The starting design is a 116-residue nanobody, and its target is a Marinilabiliaceae protein annotated as "polyketide cyclase / dehydrase and lipid transport", or possibly one domain of it. The nanobody has no well-defined position on the target, so there are no dependable contacts to build on. All structures here are model-generated, and the binding effects are predicted from them, not measured.

Target: MTRFESEIKDVNQPASAIYQVLSNFDNFDHLLPEDKISNWQSFGDSCRFEVVGLGQFGLKIVNKDADKMVKYTADGSVPFNFFLWVQLKEIDSSTTKIKVTLDADLNPMLKMVASGPLKKFVGLLAEAIASHTY

Starting nanobody: EVQLVESGGGQVETGGSLRLSCQASGSLSSFFIRAWFRQRPGKEREFVATIFGGGSLITYGSSVKGRFTISRDNAKSTVYLQMNSLKPEDTAVYYCYALDLDGDSWGQGTQVTVSS

Modelled complex:
């Protein structure tokens, strides 16, 4: 597995507020940019959506640790296997630090091609979580 | 089955410019990843540039950053590599690469020769 990590981000929310959004796709209130994601469908622990220019994707939750972590993987066909998770560390009642991590099963050639885009994606997701309106 | 066809290679003087094109045929007009690789004489194939799906995520190899630009034209199912400020070290066979759900595909390559 090849690992990509975001910068640690400060979120002006308690960990429970962030966890409630991340742990149930019904609560994914436009977390990802609307100009890149369409046809959002949530089924609680799984979702489907369209990435503009790429096609239909899905995620499912594979691990929850209340107020500390949520872990996702692909729901449906994908070009490579992956796990994506968000770690939360509440600093005080109004501030939480988060880090987004992606483990992707990349062969050497795919690692050369996809590493740049995947590193940027992980950073963008962390920024989206930090800037989301809770 | 997907075919990738490169064009635009040739010979150019140091400091010159070339534009490579890679057209996809068949059912793969939209890919998760489109990329350029190159193989310099006596070297292993190396990464040059990647454009992800919708064009919002682009990455370059360190040796070409600032000089090369990858772009796409969805209407033509084509990806381009604009190569500026060319150096003799850029002499290589350039390969187009694409990845979708069915796997990866490679073009046959196009020769770029940069004379000193």
């Amino acid at each position: 597995m090849t690992r990509f990590e975001s910068e640690i981000k400060d979120v002006n929310q308690p960990a429970s507020a962030i966890y409630q959004v991340l742990s149930n796709f019904d609560n994914f209130d436009h977390l990802l940019p609307e100009d890149k994601i369409s046809n959002w469908q949530s089924f609680g622990d799984s979702c489907r959506f369209e990435v503009v220019g790429l096609g239909q994707f899905g995620l499912k939750i594979v691990n929850k640790d209340a107020d500390k972590m949520v872990k996702y993987t692909a729901d449906g066909s994908v070009p490579f296997n992956f796990f994506l998770w968000v770690q939360l560390k509440e600093i005080d009642s109004s501030t939480t630090k988060i880090k987004v991590t992606l483990d992707a099963d990349l062969n050497p050639m795919l690692k050369m091609v996809a590493s740049g885009p995947l590193k940027k994606f992980v950073g963008l997701l962390a920024e989206a979580i930090a800037s989301h309106t809770y | 089955e997907v075919q990738l066809v490169e064009s635009g290679g040739g010979q150019v003087e140091t400091g010159g410019s070339l534009r490579l094109s890679c057209q996809a045929s068949g059912s793969l007009s939209s890919f998760f990843i489109r990329a350029w690789f190159r193989q310099r004489p006596g070297k292993e194939r190396e990464f040059v540039a990647t454009i992800f799906g919708g064009g919002s995520l682009i990455t370059y190899g360190s040796s070409v950053k600032g000089r090369f630009t990858i772009s796409r034209d969805n209407a033509k199912s084509t990806v381009y590599l604009q190569m500026n400020s060319l150096k003799p070290e850029d002499t290589a066979v350039y390969y187009c690469y694409a990845l979708d759900l069915d796997g990866d595909s490679w073009g046959q390559g196009t020769q770029v020769t940069v004379s000193s």

Numbering runs sequentially along each chain and follows no antibody scheme. Each variant is made from the incumbent, the best design so far, and compared with it.

## Variant 1: G54->S and Y97->K

Bearing G54->S in CDR2 and Y97->K in CDR3, the binder is predicted to bind the target less strongly. Serine restricts a flexible glycine position, while lysine replaces an aromatic ring with a positive charge. Neither design settles into a reliable pose, so contacts can't tell us which change matters.

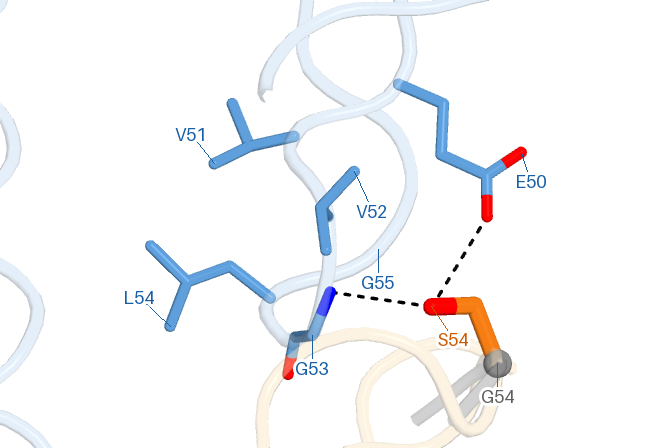
G54->S near target residues E50 to G55, with the old binder laid onto the new pose; in close-ups the old side chain is gray, the new one orange and the target blue. Each close-up shows one of several predicted models, with close polar atoms joined by dashes; the discussion ignores those that don't recur across predictions.

## Variant 2: F32->S and G53->L

My guess, from the prediction, is that F32->S with G53->L weakens binding. The pair removes a large hydrophobic side chain from CDR1 and adds one to CDR2. The pose remains uncertain, and the starting design stays the incumbent.

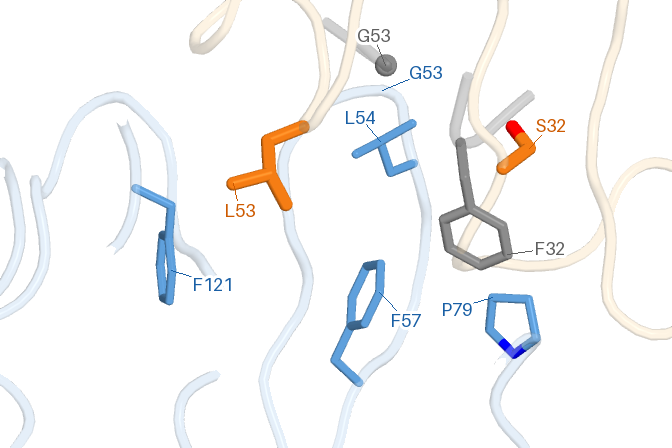
F32->S and G53->L, with target G53, L54, F57, P79 and F121.

## Variant 3: F32->E and L101->F

F32->E together with L101->F is predicted to weaken binding. CDR1 gains a negative charge and CDR3 a ring, still without a dependable pose. Both variants that make binder F32 polar fare worse, which hints that its ring is useful, but each carries a second change.

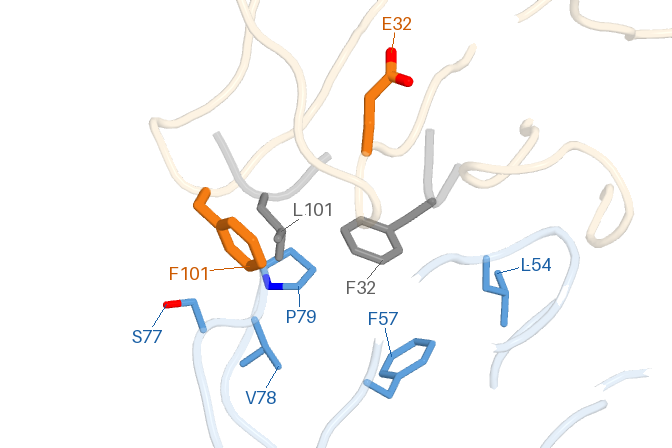
F32->E and L101->F, with target L54, F57, S77, V78 and P79.

## Variant 4: G53->M and S56->D

With G53->M and S56->D in place, the binder roughly matches the incumbent in predicted binding. A flexible hydrophobe and an acid in CDR2 leave its placement unresolved. They could each be neutral or could cancel out, and neither is kept.

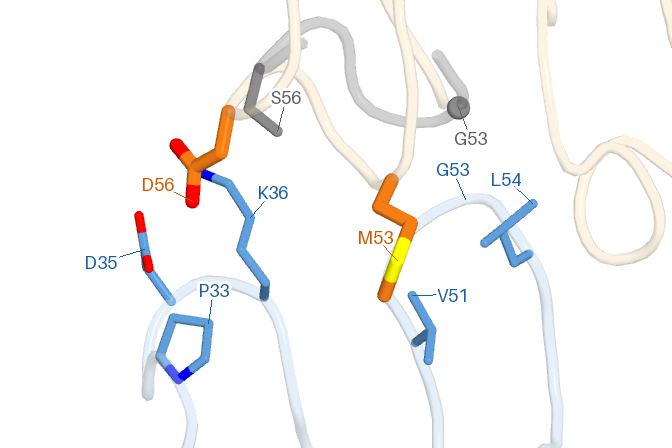
G53->M and S56->D, with target P33, D35, K36, V51, G53 and L54.

## Variant 5: G54->N and Y97->R

Carrying G54->N and Y97->R, the binder is expected to bind less strongly. This echoes the first variant, with a polar group in CDR2 and a positive charge in place of the CDR3 tyrosine. Again there is no trustworthy interface to explain the loss.

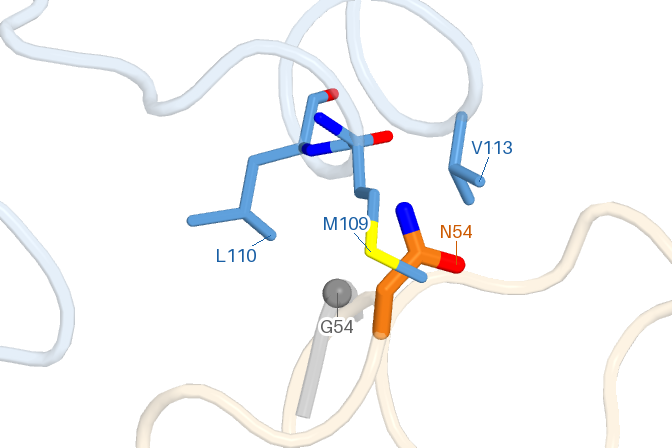
G54->N, with the old binder laid onto the new pose and target M109, L110 and V113 drawn.

## Variant 6: A35->K and L99->I

My reading of the prediction is that A35->K with L99->I weakens binding. The first puts a long, charged side chain at the end of CDR1, and the second moves a branch point closer to the CDR3 backbone. Either could disturb the nanobody's own packing, but with no settled pose that is speculation.

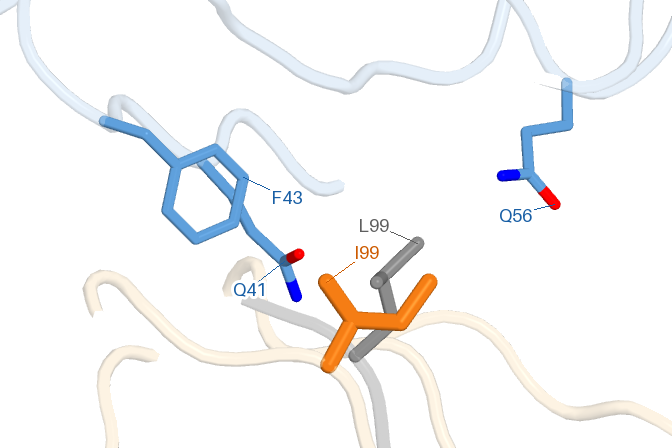
L99->I, with the old binder laid onto the new pose and target Q41, F43 and Q56 drawn.

## Variant 7: G54->I

G54->I has essentially no effect on predicted binding. The bulky hydrophobe seems to be tolerated in CDR2, yet it doesn't fix the nanobody in any one orientation. The starting design remains the incumbent.

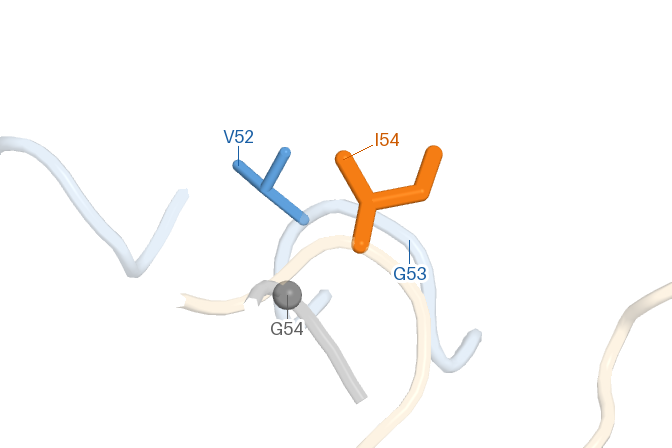
G54->I, with target V52 and G53.

## Variant 8: G55->L

With G55->L in place, the binder is predicted to outperform the incumbent. A well-defined pose now appears, with the new CDR2 leucine resting against target V51, on a strand, and F121, on a helix.

Glycine has no side chain to offer these nonpolar residues. Leucine can cover both, which plausibly gives the loop an anchor. This variant becomes the incumbent.

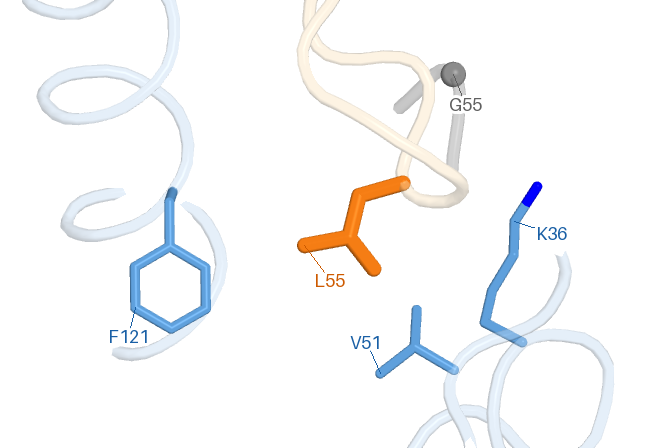
G55->L, with the old binder laid onto the new pose and target K36, V51 and F121 drawn.

## Variant 9: F52->M

Bearing F52->M, the binder is computed to bind more strongly. The CDR2 phenylalanine lies against the target helix at P117 and L118, and methionine keeps the same partners. Elsewhere, binder F47 loses touch with target M112, and binder L55 with target F121.

Those contacts don't explain the gain. Perhaps a flexible hydrophobic chain fits the helix surface better than a rigid ring. M52 is carried forward.

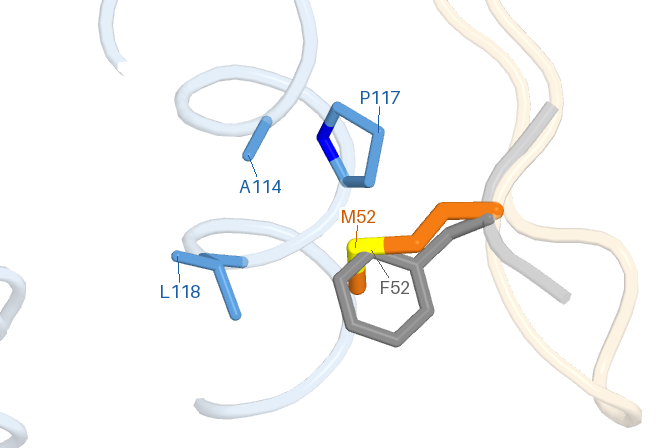
F52->M, with target A114, P117 and L118.

## Variant 10: M52->Y and I58->N

Going by the prediction, my guess is that M52->Y with I58->N weakens binding greatly. In the incumbent, M52 sits on target P117 and L118, while the backbone of binder I58 hydrogen-bonds to target K120. After these CDR2 changes, the pose is no longer reliable.

Tyrosine may be too bulky or polar for that spot on the helix. Asparagine keeps the backbone atoms but could alter how they are presented. The two effects can't be separated, and both changes are dropped.

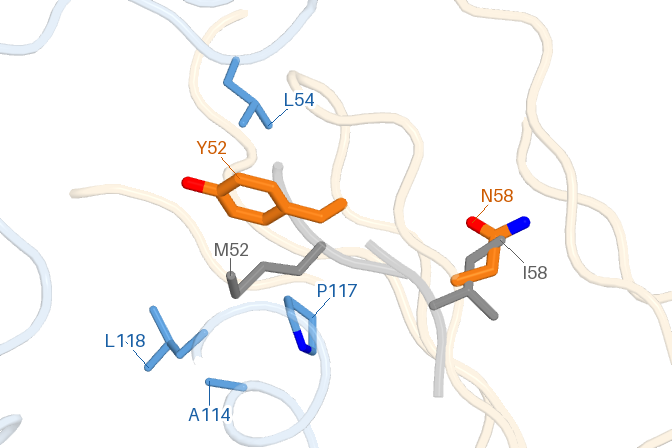
M52->Y and I58->N, with target L54, A114, P117 and L118.

## Variant 11: G54->I and L55->F

G54->I combined with L55->F improves predicted binding. Binder G54 only grazes target K36, V51, V52 and L54, whereas isoleucine packs against target F57. At position 55, the incumbent's leucine leans on target K36, and phenylalanine keeps that contact while also reaching P33 and F121.

The framework joins in too. Binder F47 regains target M112, and binder N74 touches target G53 and hydrogen-bonds to the backbone of target V52.

The larger side chains probably fill more of the hydrophobic surface between the target's strands and helices. G54->I alone made no difference before there was a defined pose, so its share here is unknown. Both changes enter the incumbent.

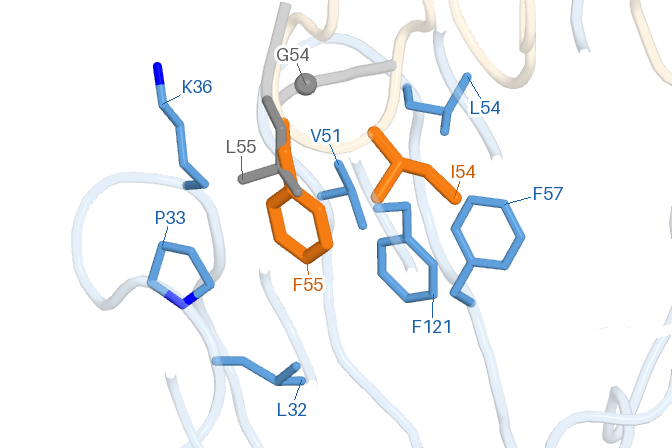
G54->I and L55->F, with target L32, P33, K36, V51, L54, F57 and F121.

## Variant 12: Y97->Q

With Y97->Q in place, the binder falls far below the incumbent in predicted binding. The CDR3 tyrosine covers target M109 and V113 on a helix, but glutamine reaches only M109. Nearby, binder L99 comes away from target P79.

A broad ring likely suits this nonpolar patch better than a narrow chain ending in an amide. The earlier lysine and arginine variants fit that idea, although only this one isolates the position. Y97 stays.

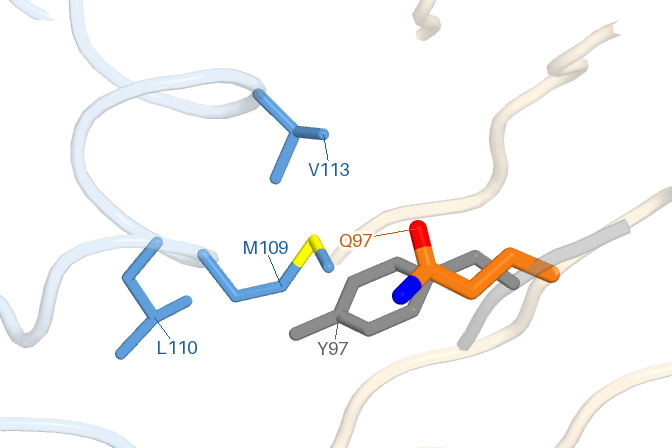
Y97->Q, with target M109, L110 and V113.

## Variant 13: S29->Y and L101->S

Bearing S29->Y and L101->S, the binder is predicted to bind less strongly. In CDR1, tyrosine turns a glancing contact with target L54 into real packing. In CDR3, serine still meets target S77 and V78, though with less nonpolar surface than leucine.

The losses show up elsewhere. Binder I54 leaves target F57, binder F55 leaves target K36, and binder N74 loses its hydrogen bond to target V52. A shift in the binder's seating may outweigh the local gain, and either change could cause it. Neither is kept.

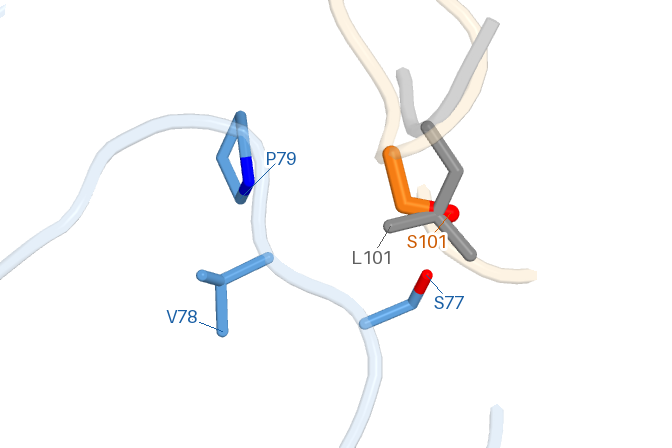
L101->S, with target S77, V78 and P79.

## Variant 14: S29->H

My guess from the modelling is that S29->H leaves binding about unchanged. Serine only brushes target L54, and histidine finds no consistent partner, suggesting that this CDR1 position is peripheral.

Binder N74 loses its contacts with target V52 and G53, and binder L99 loses target P79, apparently at little cost. The incumbent keeps S29.

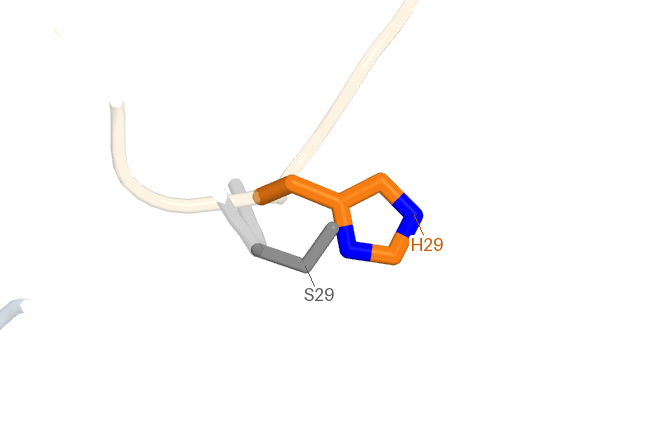
S29->H, with the old binder laid onto the new pose and no target residue close enough to draw.

## Variant 15: L57->V

L57->V is predicted to weaken binding sharply. The CDR2 leucine spans target P117 and F121, a helical turn apart. Valine touches P117 and K120 but misses F121. Binder T50 also loses target V113, and binder F55 loses target K36.

Both side chains are hydrophobic, so shape is the likely issue. Valine is shorter and branches next to the backbone, which may cost it reach and unsettle the loop. L57 is retained.

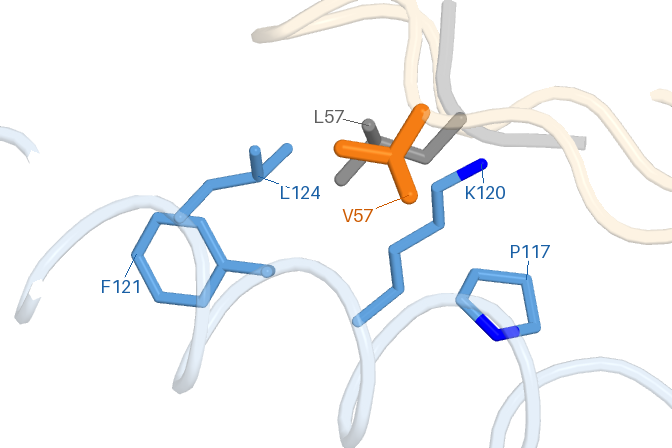
L57->V, with target P117, K120, F121 and L124.

## Variant 16: G53->A and D100->S

With G53->A and D100->S in place, the binder is predicted to outperform the incumbent by a wide margin. Locally, little happens. In CDR2, alanine skims target V51 and L54 as glycine did, and now V52 as well. In CDR3, serine is as marginal against target P79 as aspartate was.

Further away, binder T59 gains packing against target P117 and K120. Binder R72 now hydrogen-bonds to the backbone of target V52, while N74 gives up that bond and binder F47 leaves target M112.

Alanine may steady CDR2, and serine may remove an unfavorable charge beside a nonpolar surface. The local contacts don't account for the gain, and neither change is tested alone. Both are kept.

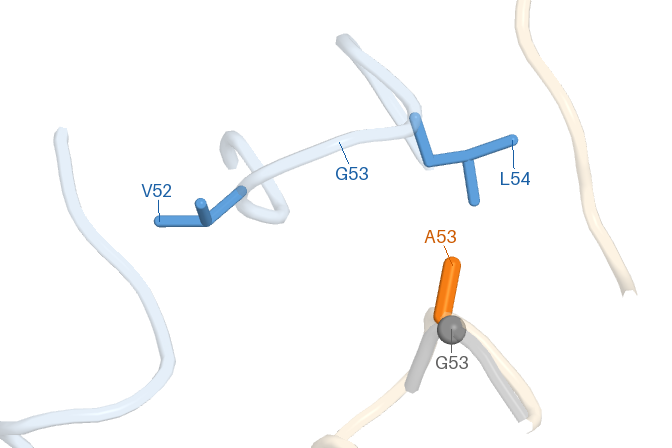
G53->A, with target V52, G53 and L54.

## The resulting design

The best design overall is variant 16, which differs from the start by F52->M, G53->A, G54->I, G55->F and D100->S. Its predicted binding is far better than the starting design's, and its modelled interface is well defined.

Final nanobody: EVQLVESGGGQVETGGSLRLSCQASGSLSSFFIRAWFRQRPGKEREFVATIMAIFSLITYGSSVKGRFTISRDNAKSTVYLQMNSLKPEDTAVYYCYALSLDGDSWGQGTQVTVSS

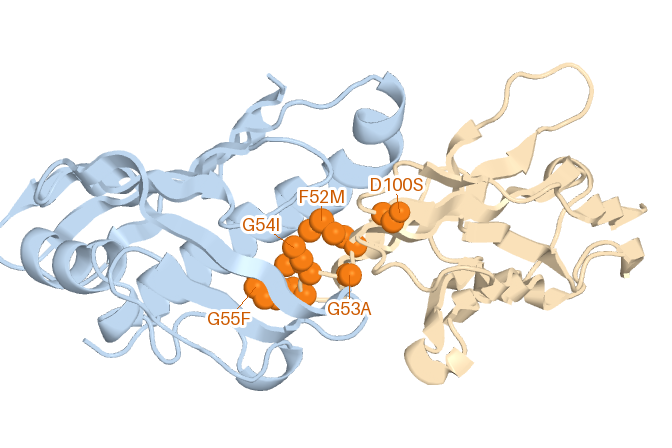
The final complex, with the target pale blue, the binder pale orange and the side chains that differ from the start as orange spheres.

## What this target wants

The predictions favor a largely hydrophobic interface led by CDR2. Binder position 55 suits a large nonpolar side chain, with phenylalanine contacting target L32, P33, K36, I37 and F121. Beside it, I54 covers target V51, L54 and F57. Along the target helix, methionine is preferred to phenylalanine at binder position 52, against P117 and L118, and position 57 benefits from leucine's reach to F121.

The target surface around M109 and V113 favors the ring of binder Y97, supported in the model by framework F37 and W106. Binder F32, L99 and L101 add nonpolar cover around target S77 to P79, though their individual worth is untested. Hydrogen bonds run from binder S30, T50 and R72 to the target backbone, and from the backbone of binder I58 to target K120.

At the margins, the predictions favor alanine at binder position 53 and serine at 100, at least as a pair, and show no benefit from enlarging S29. They argue against shortening L57, replacing Y97 with a polar chain, or combining tyrosine at 52 with asparagine at 58.